Researcher: The surface this minibinder covers is a mostly helical patch, with a few strand and loop residues, on an AraC effector-binding domain-containing protein from the Terrabacteria group.

The target sequence, possibly one domain of that protein, is: MNYEIVELPERAIVGPVIRTGNDQPDCEQKIGGLWARFMGEGLDRSIPGTRVEPYGCFGLYFDYNMTEQTYAMIVGCETTDAAPEGLGSCTIPAGRYAKFEIKNGDVKSSVIEVWNDIWADKELAAQRAYTVDFEAYYPCDPAHADIDIFVALK

The 70-residue starting binder is: GIDVTDVALLIVKEFLDRGLPLDEFKDFAKEKFDEYKEKYGVEDQPNVEERLARFLEVYMFFSNPRMRRE

What does that surface offer?

Modeller: One helical stretch of the target, from Glu28 to Glu41, mixes charged side chains, small residues such as Gly32, Gly33 and Ala36, and the hydrophobic Trp35 and Met39. Another carries Val107, Lys108 and Ile112. Every structure and outcome here is computed, so the verdicts reflect predicted interfaces and no measured affinity.

Researcher: The starting binder is our first working design. What do L9N in its first helix and F62I in its third do together?

Modeller: The starting binder has no reliable placement on the target, so neither old residue has contacts to describe. Predicted affinity falls, and the pair is dropped. The variant cannot be placed reliably either. Losing hydrophobic surface may hurt, but the two edits' effects cannot be separated.

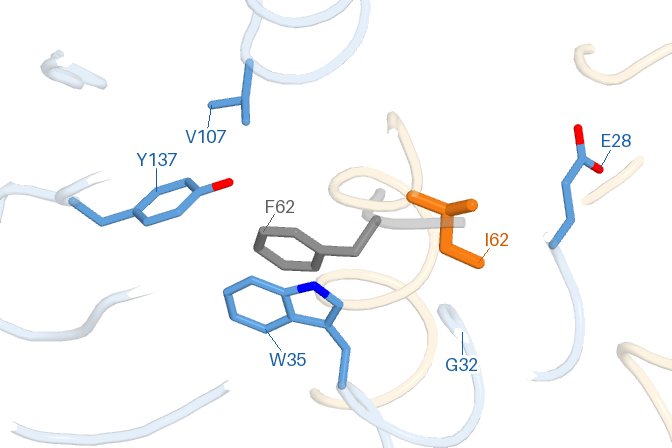
F62I is shown with the old side chain in gray, the new one in orange, and target Glu28, Gly32, Trp35, Val107 and Tyr137 in blue. The close-ups each come from a single predicted structure, whose polar contacts are dashed; the text counts only contacts that most of the models share.

Researcher: What about R66W, in the binder's tail loop?

Modeller: Arg66 likewise has no dependable contacts. The edit is expected to reduce affinity, so the working design stands. The binder's position stays uncertain, leaving no structural explanation.

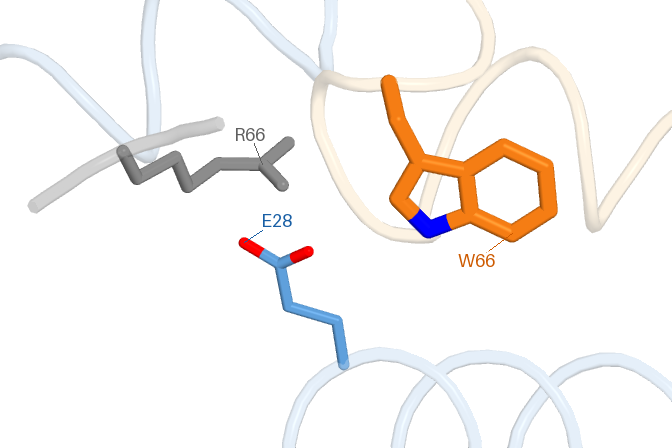
R66W is shown near target Glu28, with the old binder laid onto the new pose.

Researcher: And T5Y, in the first helix?

Modeller: Thr5 has no partners that can be assigned. Predicted affinity rises, and this becomes the working design. The binder now takes a definite position, with its Tyr5 against target Arg37 and Glu41. The long aromatic side chain probably reaches a surface that threonine is too short to cover.

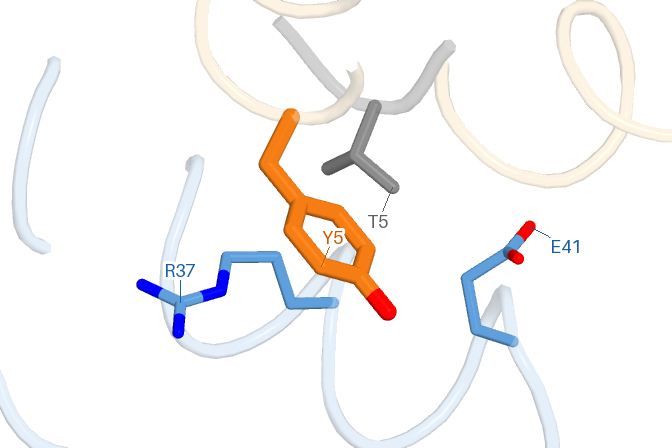
T5Y is shown beside target Arg37 and Glu41.

Researcher: In that design, binder Arg51 in the third helix forms a salt bridge with target Glu41. What does R51K do?

Modeller: It brings a predicted loss, so Arg51 stays. The complex is no longer modelled with confidence. Lysine keeps the positive charge, which suggests that arginine's reach or its broad hydrogen-bonding tip matters too.

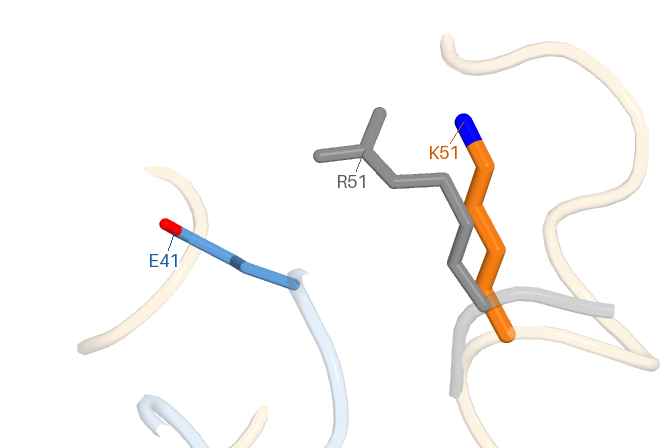
R51K is shown with target Glu41.

Researcher: Binder Phe62 rests against target Trp35, Met39 and Val107. How does F62Y fare?

Modeller: Predicted affinity is about the same, and the edit is not kept. Tyrosine meets the same residues, so this hydrophobic patch seems to accept either ring. Binder Arg66 also gains packing and a hydrogen bond with target Tyr61 and a salt bridge with target Glu135, without a net benefit.

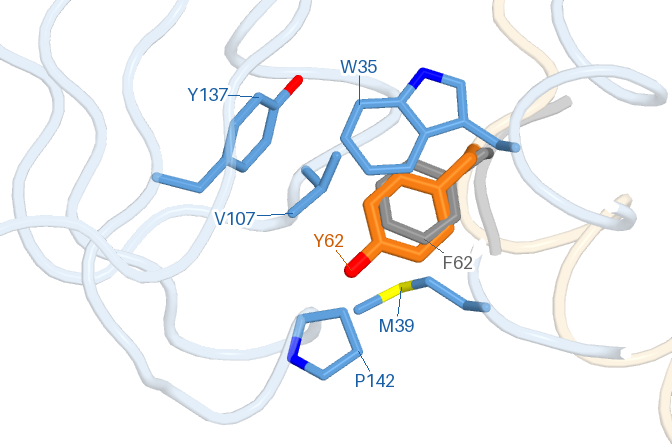
F62Y is shown among target Trp35, Met39, Val107, Tyr137 and Pro142.

Researcher: What if that same phenylalanine becomes isoleucine, with F62I alone?

Modeller: The design is predicted to bind far more weakly and is set aside. It has no trustworthy placement. Isoleucine is hydrophobic too, but its shorter, branched side chain probably cannot cover the patch as a flat ring does.

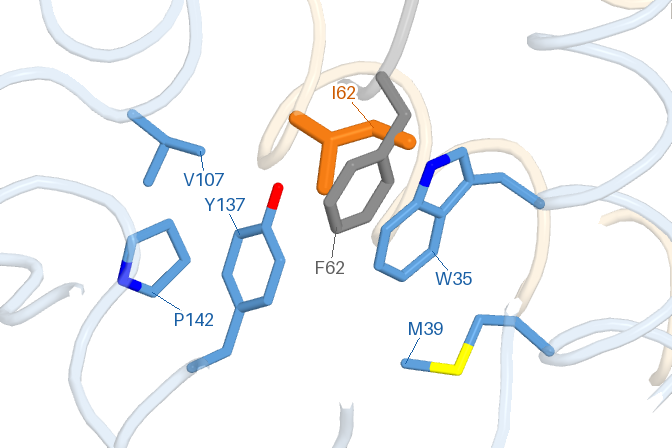
F62I is shown among target Trp35, Met39, Val107, Tyr137 and Pro142.

Researcher: How about R54S with S63W?

Modeller: Arg54, in the binder's third helix, lies against target Gly40, while Ser63, in the following loop, grazes target Glu28, Gly32 and Lys108. The pair gives a large predicted loss and is discarded. No reliable complex remains. Serine may give up useful packing, or tryptophan may crowd the target helix, but neither edit is tested alone.

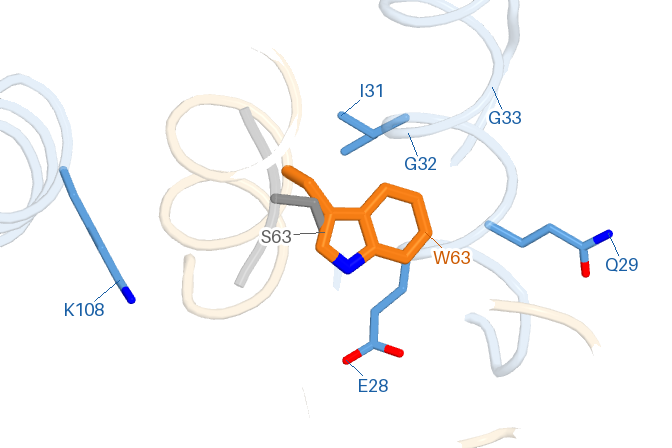
S63W is shown with target Glu28, Gln29, Ile31, Gly32, Gly33 and Lys108.

Researcher: And Y59Q with R69T?

Modeller: Tyr59, in the binder's third helix, covers target Gln29, Gly32 and Gly33, whereas Arg69 in the tail has no consistent partner. Predicted affinity falls steeply, so neither edit is kept. The placement becomes uncertain. Glycines expose a flat stretch of helix that suits a ring, making Y59Q the likelier cause, though the pairing leaves that unproven.

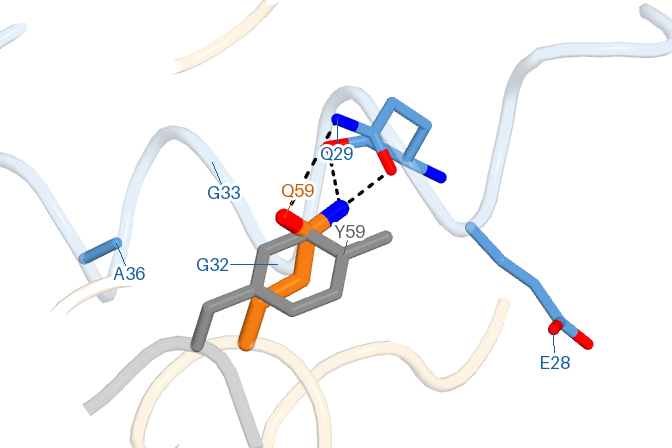
Y59Q is shown with target Glu28, Gln29, Gly32, Gly33 and Ala36.

Researcher: In the binder's tail, Met67 brushes target Glu28 and Gln29, and Glu70 has no lasting contact. What do M67R and E70R do?

Modeller: Together they are expected to enhance affinity, and both join T5Y in the working design. Arg67 lightly touches target Glu28 and Ile112, and Arg70 forms a salt bridge with target Asp23. A more positive tail plausibly suits these acidic neighbours, although neither edit can take the credit alone.

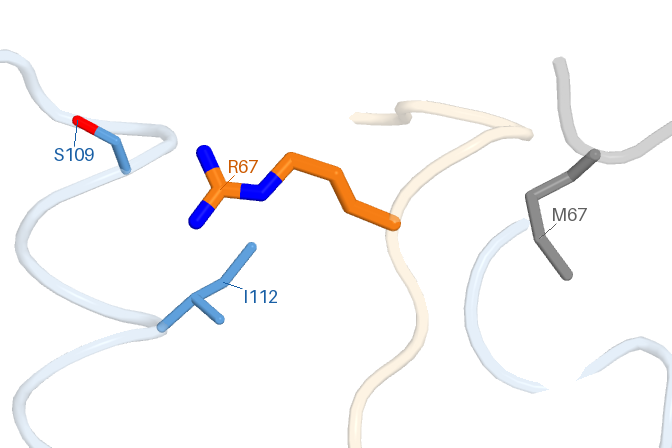
M67R is shown with target Ser109 and Ile112, with the old binder laid onto the new pose.

Researcher: Back in the first helix, binder Lys13 leans on target Gln29. What happens with K13V?

Modeller: There is a large predicted gain, and the working design takes on Val13. It leans on the same Gln29, so the contacts do not explain the gain. A compact hydrophobic side chain might fit better than a flexible charged one, but that is conjecture.

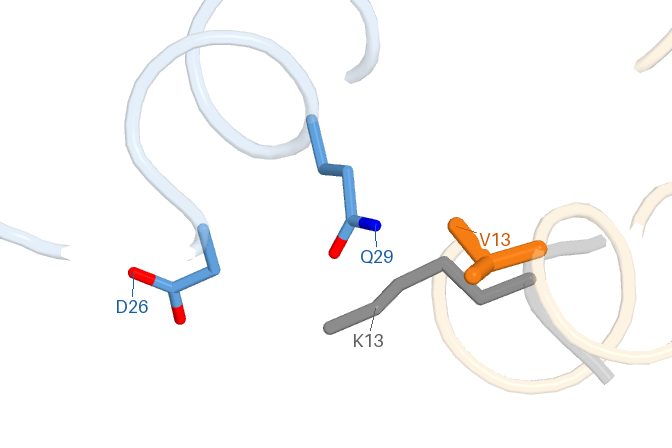
K13V is shown beside target Asp26 and Gln29.

Researcher: What does R67M do in this background?

Modeller: Binder Arg67 now sits against target Glu28, makes a backbone hydrogen bond to it, and forms a salt bridge with target Glu135. With methionine, predicted affinity falls, so arginine stays. Met67 instead makes a backbone hydrogen bond to target Asn22 and nestles against target Tyr61, Tyr71, Trp115 and Trp119. Binder Tyr5 also loses its hydrogen bond to target Glu41. In this arrangement, the new packing apparently fails to repay the lost polar contacts.

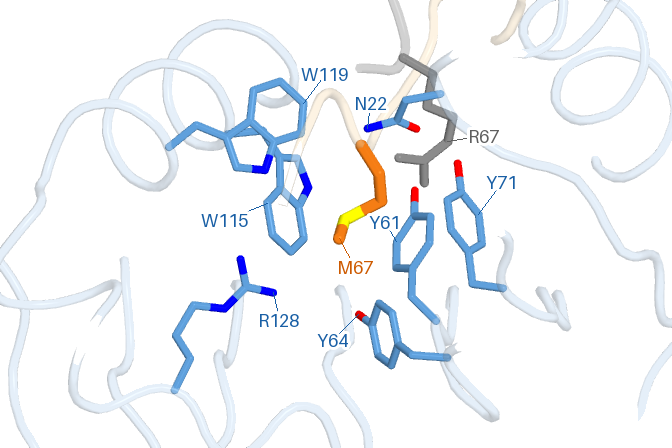
R67M is shown with target residues including Asn22, Tyr61, Tyr71, Trp115 and Trp119, with the old binder laid onto the new pose.

Researcher: Next door, binder Arg66 contacts target Ile112. What about R66F?

Modeller: Predicted affinity holds level, and the working design is unchanged. Phe66 finds no steady partner. Binder Phe62 gains a backbone hydrogen bond to target Lys108 and loses contact with target Met39. Arginine's contribution here seems small.

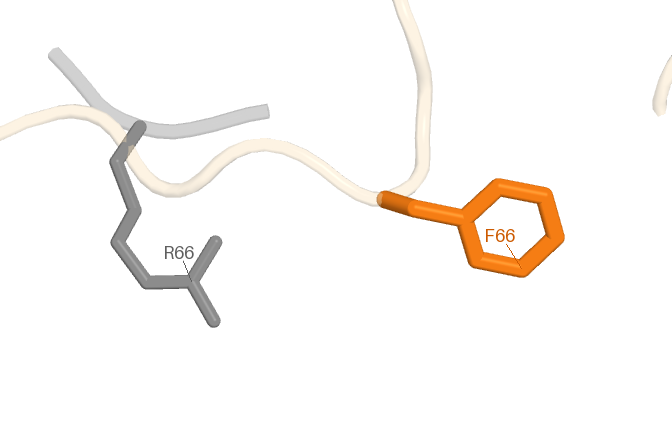
R66F is shown with the old binder laid onto the new pose and no target residue close enough to draw.

Researcher: And F62E, replacing the ring that meets target Trp35, Met39 and Val107?

Modeller: That is expected to reduce affinity greatly, so Phe62 remains. The binder loses its defined position. Burying a carboxylate against a hydrophobic patch is probably costly, and glutamate, like isoleucine, lacks the ring that phenylalanine and tyrosine share.

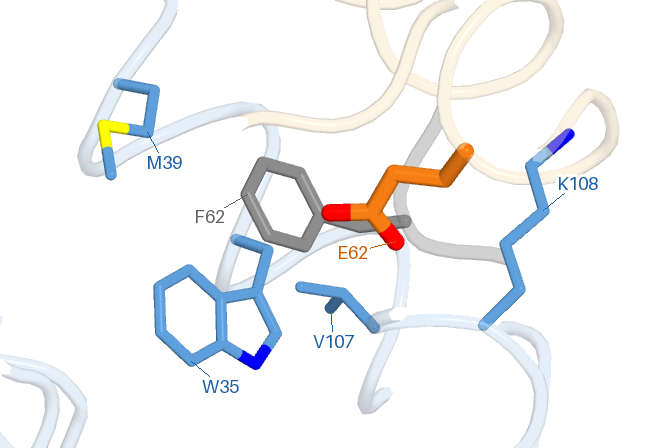
F62E is shown with target Trp35, Met39, Val107 and Lys108, with the variant laid onto the earlier design's pose.

Researcher: Pro65 in the binder's tail just reaches target Glu28. What does P65N change?

Modeller: Little in predicted affinity, and it is not adopted. Asn65 skims target Glu28, Val107, Lys108 and Ile112. Binder Phe61 gains packing with target Lys108, and binder Arg70 a backbone hydrogen bond to target Arg128, while binder Phe62 loses target Met39. These changes may offset one another.

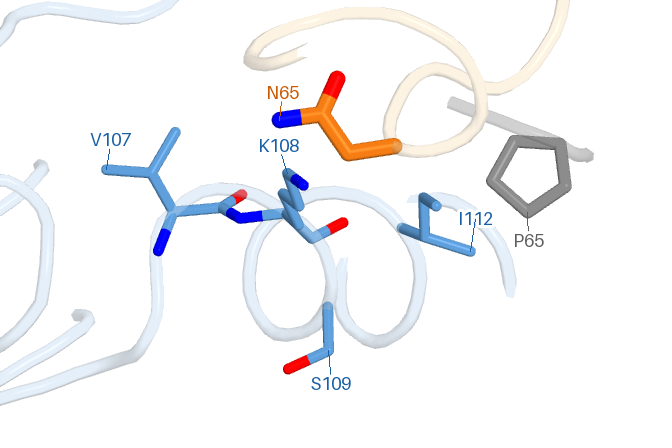
P65N is shown with target Val107, Lys108, Ser109 and Ile112, with the old binder laid onto the new pose.

Researcher: Suppose P65N comes with R67M, replacing both that proline and the arginine that engages target Glu28 and Glu135?

Modeller: The design is predicted to bind about as tightly as the working design, which stays. Asn65 grazes target Ile112, Met67 rests against it, and binder Phe62 again loses target Met39. Since R67M alone gives a predicted loss, its cost seems to depend on its neighbours. Removing proline may let the tail settle differently.

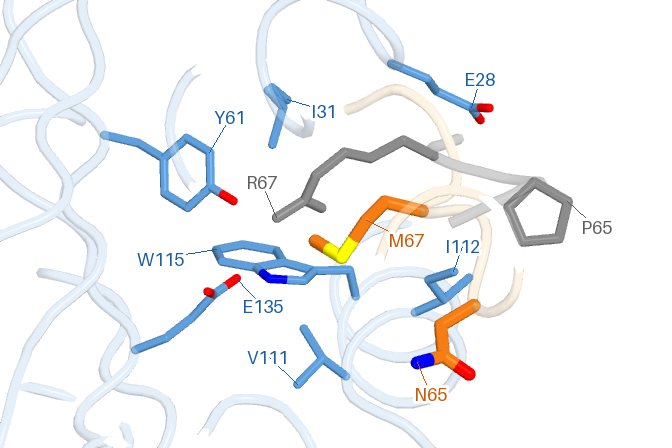
R67M and P65N are shown with target residues including Glu28, Tyr61, Ile112, Trp115 and Glu135.

Researcher: What about R66K, at the binder arginine touching target Ile112?

Modeller: No appreciable change in affinity is predicted, so Arg66 is retained. Lysine touches Ile112 only lightly, and binder Phe62 parts from target Met39. As with R66F, this position looks tolerant in the working design.

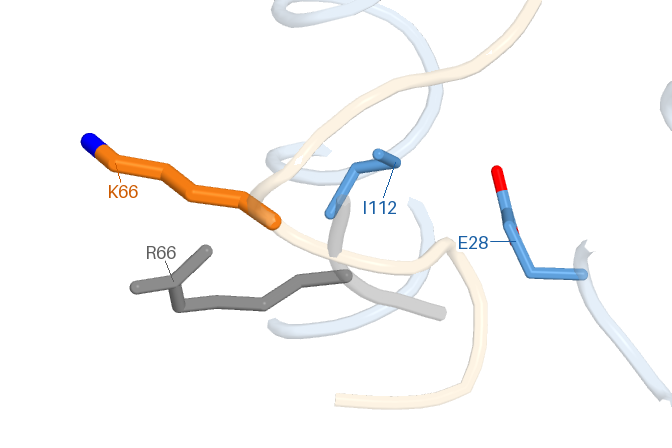
R66K is shown with target Glu28 and Ile112.

Researcher: In the third helix, binder Phe55 lies across target Gly33, Ala36 and Arg37. How does F55D do?

Modeller: It is predicted to bind more weakly and is dropped. The binder shifts, leaving its Asp55 against target Ala36 and Glu41, with negative charges close together. Binder Tyr5 loses its hydrogen bond to that glutamate, binder Leu9 trades target Lys30 for Gly33, and binder Val58 picks up target Trp35. Charge repulsion and the missing ring probably both contribute.

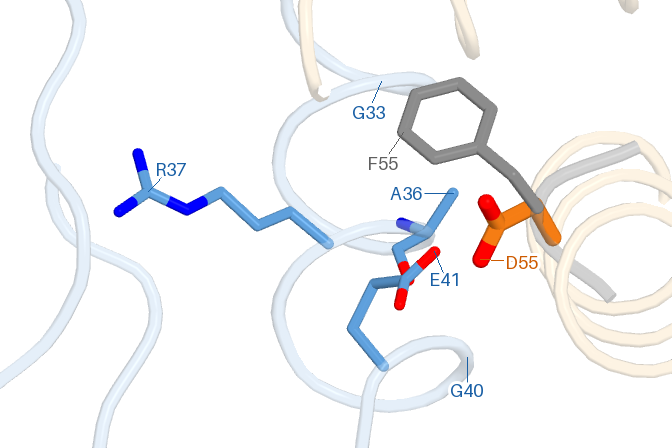
F55D is shown with target Gly33, Ala36, Arg37, Gly40 and Glu41.

Researcher: On the same helix, binder Phe61 makes glancing contact with target Lys108. And F61E?

Modeller: Predicted affinity is essentially unchanged, and the edit is not carried forward. The binder shifts, its Glu61 brushes target Lys108 and Pro142, and its Phe62 loses target Met39. Position 61 probably lies at the rim, where a charge can stay in water.

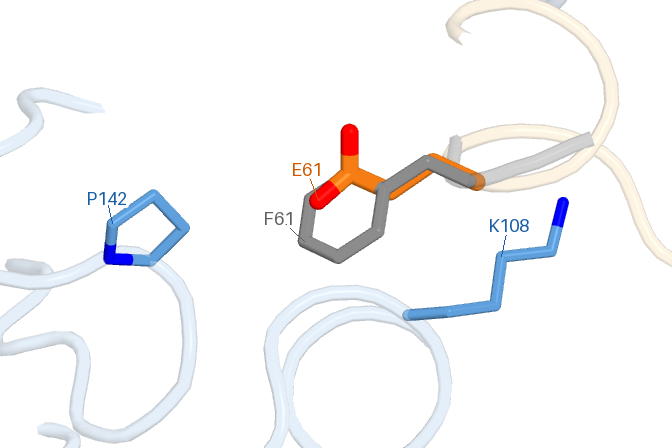
F61E is shown beside target Lys108 and Pro142.

Researcher: Arg68 in the binder's tail rests on target Trp119. What follows from R68H?

Modeller: There is neither a clear predicted gain nor a loss, so Arg68 stays. Histidine makes no persistent contact, which suggests that the packing against Trp119 is dispensable.

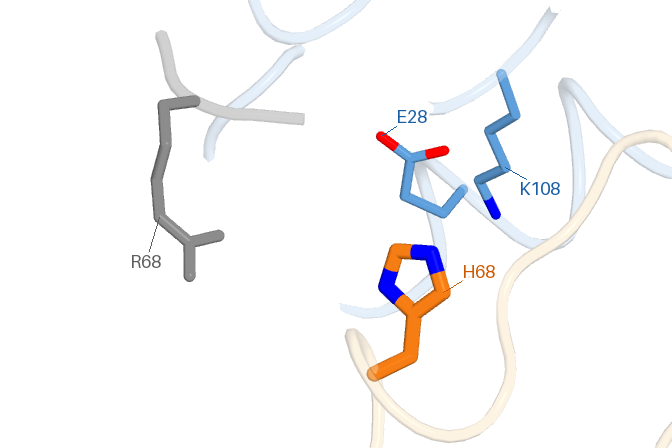
R68H is shown with target Glu28 and Lys108, with the old binder laid onto the new pose.

Researcher: Which design ranks best overall?

Modeller: The one carrying T5Y, K13V, M67R and E70R. It is predicted to bind far more tightly than the starting binder, with a confidently modelled interface.

Its sequence is: GIDVYDVALLIVVEFLDRGLPLDEFKDFAKEKFDEYKEKYGVEDQPNVEERLARFLEVYMFFSNPRRRRR

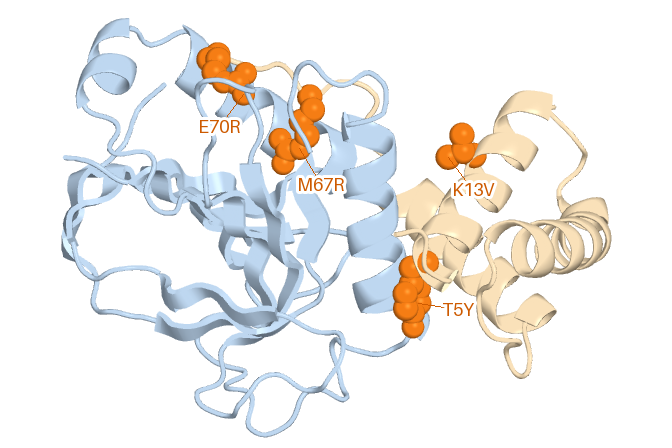
The whole final complex is shown with the target in pale blue, the binder in pale orange, and the side chains changed by T5Y, K13V, M67R and E70R as orange spheres.

Researcher: So what does this target want from a binder?

Modeller: The predictions favor an aromatic face on the binder's third helix. Position 62 calls for phenylalanine or tyrosine against target Trp35, Met39 and Val107. Binder Phe55 and Tyr59 cover the small residues along the target helix, though the evidence for Tyr59 comes from a paired edit. Binder Arg54 and Val58 add packing whose separate worth is untested.

On the first helix, they favor tyrosine at position 5, against target Arg37 and hydrogen-bonded to target Glu41, and valine over lysine at 13, which joins binder Leu9 on target Gln29. The same Glu41 is better served by arginine than lysine at binder position 51. In the tail, arginines at 67 and 70 are favored as a pair, while positions 65, 66 and 68, like 61 in the helix, tolerate the edits tried in the best design.

The predictions argue against removing the ring at binder position 62, placing an acid at 55 near target Glu41, and assuming that a side chain of similar charge or hydrophobicity will do the same job.